An antibody Fv against a bacterial KTSC domain-containing protein

The starting design was an antibody Fv that lay across a short helix of a bacterial KTSC domain-containing protein and reached the loops and strands beside it. All structures here were computed rather than measured, and every effect on binding reflects how a structure prediction model judged the interface.

Target: MTNWTESPESSNITRFGYDEASQVLFVEFKNGSVYQYFDVPSTLFEQMKAAPSKGGFLAQNIKGTYRYART

Starting design: VH: QVELVQSGAEVKKPGESLKISCKGSGYSFDDGIIGWVRQAPGKGLEWMGIIYLYSGDTRYSPSFQGQVTISADKSISTAYLQWSSLKASDTAMYYCATELLTGLAFDYWGQGTLVTVSS VL: DIALTQPASVSGSPGQSITISCTGTSSDVGAGFMVSWYQQHPGKAPKLMIYDVDLRASGVSNRFSGSKSGNTASLTISGLQAEDEADYYCSSWDSSLKVSVFGGGTKLTVL

Modelled complex:
């Protein structure tokens, strides 16, 4: 079972999860796409959980900075 | 429904300042990015820059760095594009757009603001 | 770099398929999946058709498809119809500059 954090307040993120061992951030978007962002530090994941806007945090700190794959 | 409504058309003279607006509704404004796109008459689209609404940080295309200012007022869900001194070559249609999907693609667009700069 | 390279124009007859190319560099088109395609009819705002190389935006016909190989992305329109006549722009994130760039645009004529 994936340890997903639900993000019902977000306009673009359904849920996200983090695998600390592999340092992979998983993000499920409202359109159903799931992205894996590689080499994301656990501290950045903790900041994302605490961010008042999950979508805004992702856009500024993750998108376009960390390499990724679609699933 | 996501909507971006831009301020009305402008007719200006060279050297004047201008600030045009883009108001978002139907989504959490801080979740997105607002970008600005220029289209000169009969020409293609040019990516000008973006503002990350979460932090207020901006990024500009090298061609527009120092030429315009992008800003926002989150309390009224509005982004701005501003010139301190207009040139005739600034005559163009200006679109705002937001990214709410993946991949930094602009999925919602404003109706455009026509700016005409002539003597 | 000011723009990604697209052909200035392409044409086709109703029912045919056409492909529009978009060539960039290893830092933009070649750097990942952040390639999108926009359609613009005269006097209208652009409309997102394809994002993430090959995903269709909501409400976009399955006649539109996207692909990428190396530094070149492609938009393919099958079953060409008169309403497909428009300008088409590609766009890509540039991972080294941390900005996006549009292609120069392609005018599609349906004959």

Binder residues carry H: or L: for the heavy or light chain, numbered sequentially along each; target residues have no prefix.

In CDR-H1, H:D31 hydrogen-bonded to S11 and S53. CDR-H2 covered the helix, with H:Y52 against A59 and Q60 and H:Y54 against G56, F57 and the preceding loop. CDR-H3 set H:T102 against F29 and Y35 and paired H:E99 with K63. The light chain met G64, Y35 and Y68, and L:D54 formed a salt bridge with R70. This design was the first parent, the running best against which a mutant was compared.

The mutant H:D31->L/L:D54->P came out behind in the prediction. Leucine rested against N12 but could not replace the aspartate's hydrogen bonds to S11 and S53, while proline gave up the R70 salt bridge in CDR-L2. Either polar loss could have been responsible.

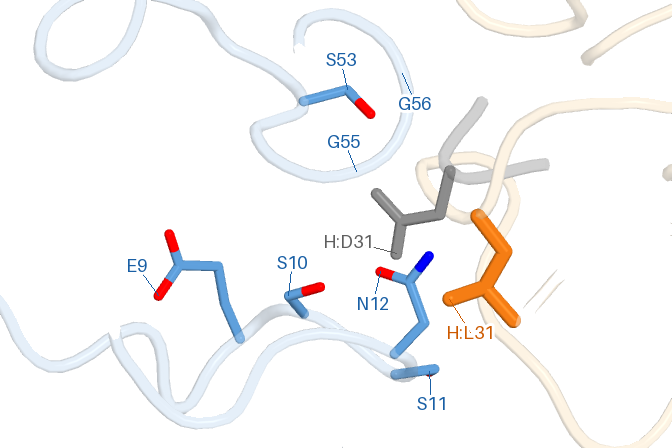
H:D31->L near S11, N12 and S53, with the old side chain gray, the new one orange and target residues blue. Throughout, dashed lines are the polar contacts of just the one model drawn; a bond that most other predictions lack is treated as absent in the text.

H:D31->I/H:Y52->V underperformed badly in silico. The model could not place this mutant reliably, so its contacts could not be read. Removing both the serine-binding carboxylate and the ring over the helix plausibly left too little to position the heavy chain.

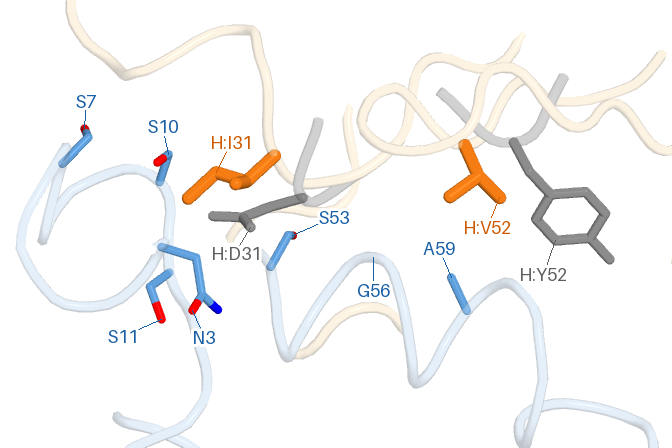
H:D31->I/H:Y52->V with S11, S53, G56 and A59.

L:F33->W/L:S95->R was computed to be favorable and became the parent. In CDR-L1, tryptophan stayed against Y68, though the backbone hydrogen bond there was lost. In CDR-L3, the long arginine reached the T65 backbone, where serine had made no steady contact. L:D52 also picked up Y68, while H:I33 left A59. Neither swap could be credited alone.

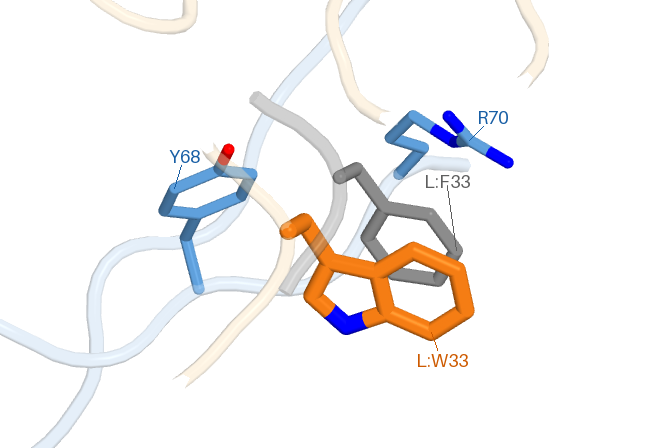
L:F33->W beside Y68 and R70.

H:Y52->N/H:T102->S was far inferior by the score. Asparagine bonded to the G56 backbone but lost the tyrosine's packing against A59 and Q60. Serine preserved the threonine's contacts with F29 and Y35, so the missing ring seemed the likelier cause, although a bond from L:K98 to T65 also disappeared.

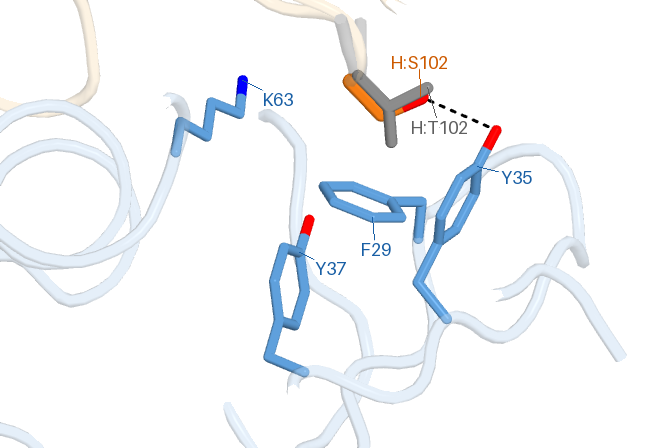
H:T102->S near F29, Y35 and K63.

With L:L55->I/L:K98->D, the design came out behind in the prediction. Isoleucine lay against R70 as leucine had. Aspartate, shorter than lysine and opposite in charge, lost the T65 hydrogen bond and only grazed G64, which probably mattered more.

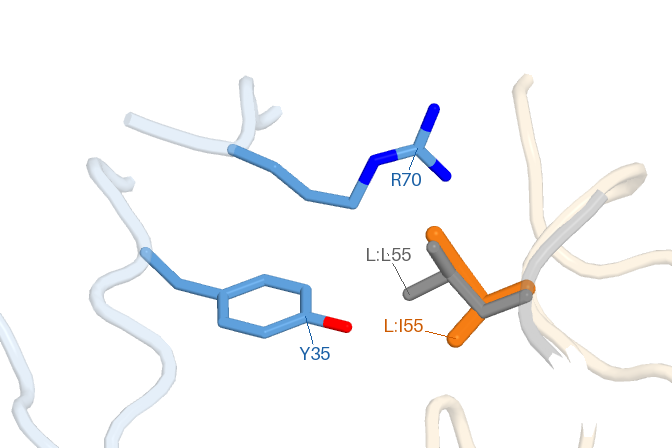
L:L55->I with Y35 and R70.

H:D57->N/L:R95->K underperformed in silico. Asparagine still touched Q60 but no longer hydrogen-bonded to it, and lysine let go of the T65 backbone, merely brushing that loop. Both swaps were chemically conservative, yet each removed a hydrogen bond.

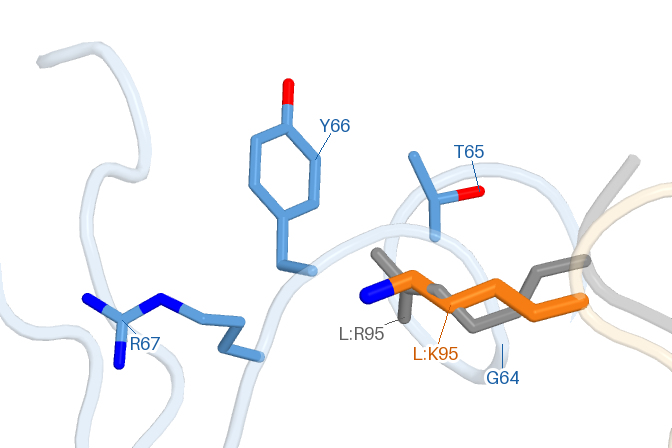
L:R95->K beside the loop from G64 to R67.

H:Y52->R/L:R95->A was computed to be strongly unfavorable. Arginine bonded to the A59 backbone and lay along Q60, while alanine made no lasting contact. Backbone hydrogen bonds from H:D30, H:D31 and H:L101 vanished too, suggesting that the heavy chain sat less well without its tyrosine.

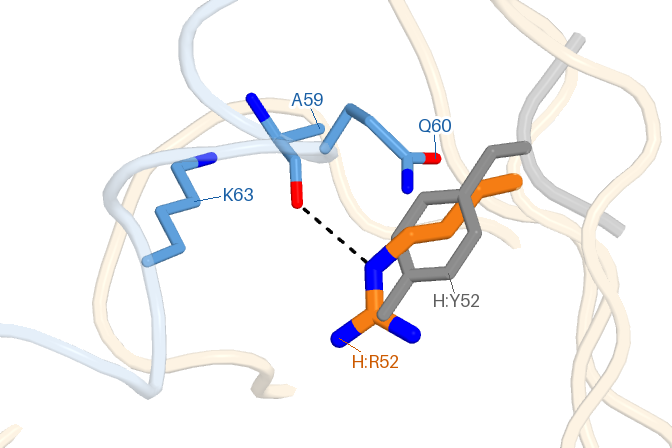
H:Y52->R with A59, Q60 and K63.

The CDR-H3 mutant H:L101->I/H:T102->S was inferior by the score. The backbone bond from H:L101 to K63 was lost, and serine left F29 and Y35, keeping only a faint contact with K63. Serine had held both rings in the earlier mutant, so the beta-branched isoleucine next door may have shifted the loop.

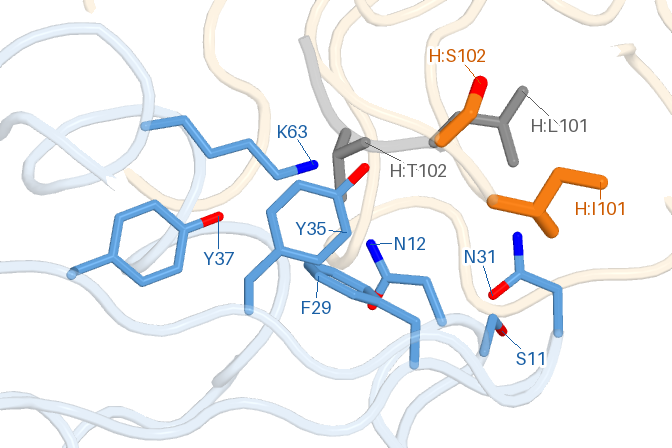
H:L101->I/H:T102->S near F29, Y35 and K63.

L:Y51->N/L:R95->K came out behind in the prediction. The framework tyrosine had only skimmed N31 and Y35 in this parent, and asparagine did little more at R70. Lysine again missed the T65 backbone, and L:K98 lost its own bond to T65, making that loop the more likely source of the penalty.

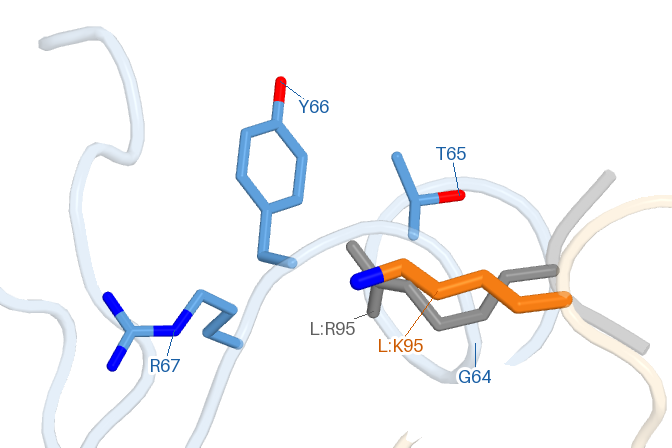
L:R95->K with G64, T65 and R67.

H:D31->R/H:Y54->R underperformed by a wide margin in silico. The Fv adopted a different pose, with H:R31 at G64 and H:R54 at T65. Long cationic side chains apparently could not stand in for a compact acceptor among the serines and a flat ring against G56 and F57.

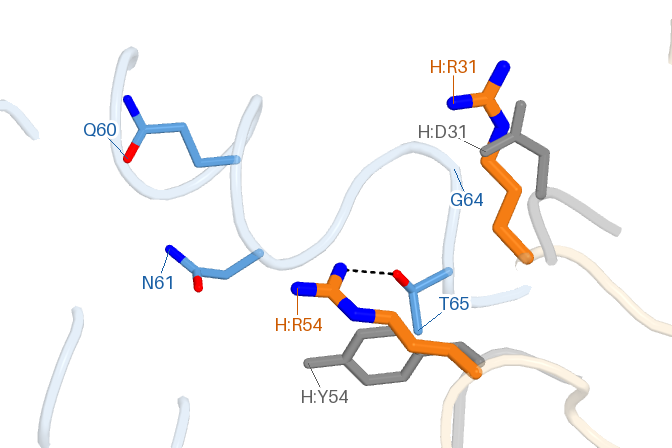
H:D31->R/H:Y54->R near G64 and T65, with the old binder laid onto the new pose.

H:T102->P/L:M34->E outperformed the parent in silico and replaced it. Proline kept the packing against F29 and Y35 without threonine's hydrogen bond, while glutamate retained Y68 but lost methionine's contacts with K63 and G64. The contacts alone did not explain the gain. Proline sits well against aromatic rings and may also have steadied CDR-H3.

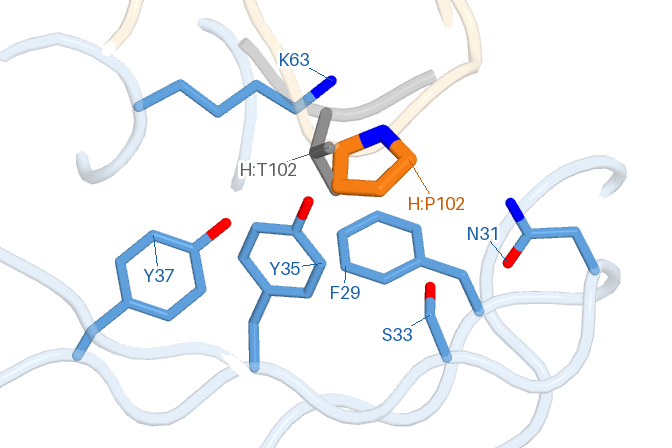
H:T102->P beside F29 and Y35.

H:S28->N/H:E99->N was superior by the score, and both swaps were carried forward. H:N28 kept the backbone bond to S11 and added a hydrogen bond to the E9 backbone. H:E99 had by now almost lost touch with K63, whereas the neutral asparagine hydrogen-bonded to it, as did the H:G103 backbone. L:E34 slipped off Y68. Around K63, geometry may have counted for more than opposite charge.

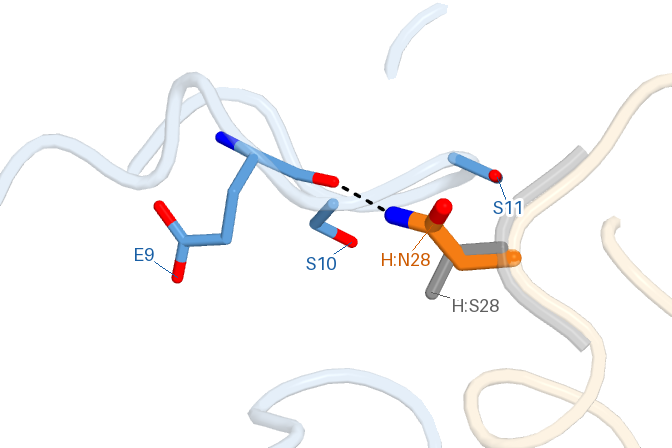
H:S28->N with E9, S10 and S11.

H:P102->D/L:R95->Y came out far behind in the prediction. Aspartate stayed against F29 and Y35 and gained hydrogen bonds to N31, S33 and Y35, while tyrosine covered the same loop residues as arginine. Stripping water from a carboxylate beside aromatic rings may have cost more than those bonds returned. H:L100 also lost its packing with N12, and L:Y51 its bond to N31.

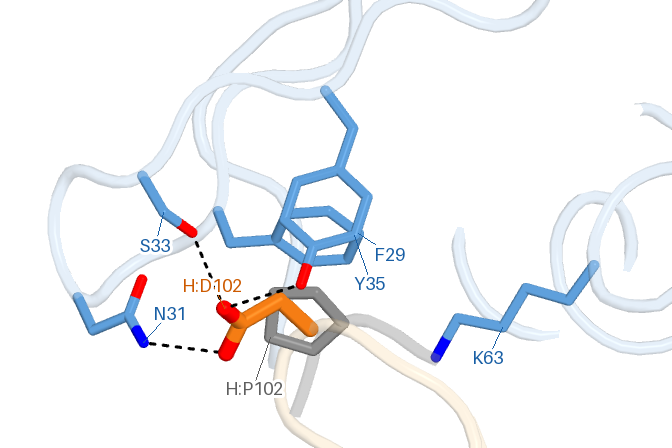
H:P102->D among F29, N31, S33 and Y35.

H:N28->S/L:R95->S was computed to be about neutral, and the parent stayed. Restoring both serines removed the E9 bond and the arginine's contacts with G64, T65 and R67, while L:W33 gained contact with T65. The arginine had sat close to the like-charged R67, so relief of repulsion may have offset the lost packing. The result also hinted that H:N99 mattered more than H:N28.

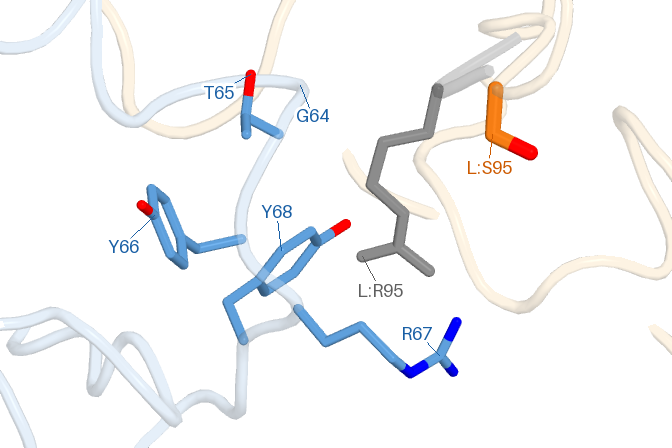
L:R95->S beside G64, T65 and R67.

H:G103->Q/L:W33->F came out roughly level in the prediction and was not kept. Glutamine reached Y35 and Y68 and hydrogen-bonded to Y37 and the K63 backbone, whereas phenylalanine lost the tryptophan's contact with G64. A gain and a loss may have cancelled, or both may have been small.

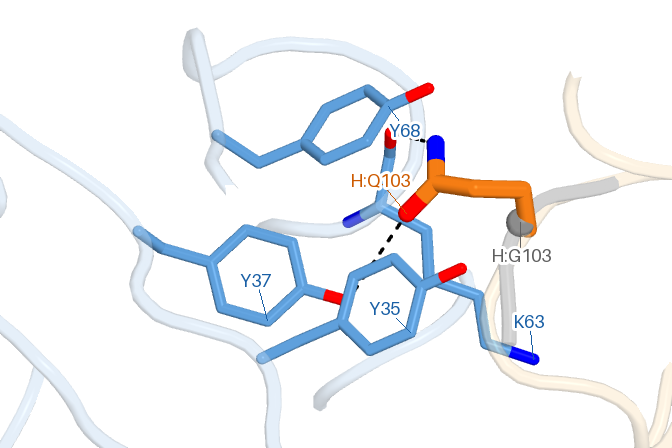
H:G103->Q with Y35, Y37, K63 and Y68.

The best design overall carried H:S28->N/H:E99->N/H:T102->P/L:F33->W/L:M34->E/L:S95->R. It was far superior to the start by the score, and its interface was predicted with confidence.

Final design: VH: QVELVQSGAEVKKPGESLKISCKGSGYNFDDGIIGWVRQAPGKGLEWMGIIYLYSGDTRYSPSFQGQVTISADKSISTAYLQWSSLKASDTAMYYCATNLLPGLAFDYWGQGTLVTVSS VL: DIALTQPASVSGSPGQSITISCTGTSSDVGAGWEVSWYQQHPGKAPKLMIYDVDLRASGVSNRFSGSKSGNTASLTISGLQAEDEADYYCSSWDRSLKVSVFGGGTKLTVL

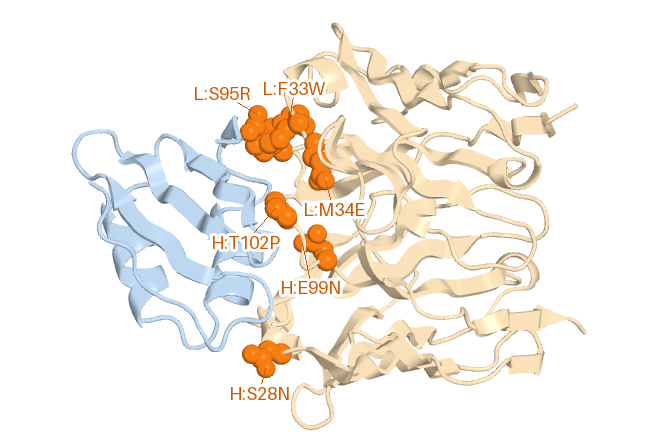
The final complex, with the target pale blue, the binder pale orange and side chains that differ from the start as orange spheres.

Since every mutant carried two swaps, preferences at single positions remain inferences. On the heavy chain, the predictions favored a short acidic side chain at H:31 for S11 and S53, tyrosines at H:52 and H:54 over the helix, and aspartate at H:57 for Q60. In CDR-H3 they favored a compact, uncharged residue at H:102 against F29 and Y35, with proline in the best design, and H:N99 and the loop backbone bonded to K63.

On the light chain, they favored keeping L:D52 and L:D54 by R70 and a long hydrogen-bond donor, L:K98, at T65. H:28, H:103 and L:33 appeared more tolerant, and L:95 accepted arginine or serine, although both mutants with lysine there fell behind. The predictions argued against replacing H:D31 or the CDR-H2 tyrosines, adding a beta branch at H:101, or putting a negative charge against F29 and Y35, even when it brought extra hydrogen bonds.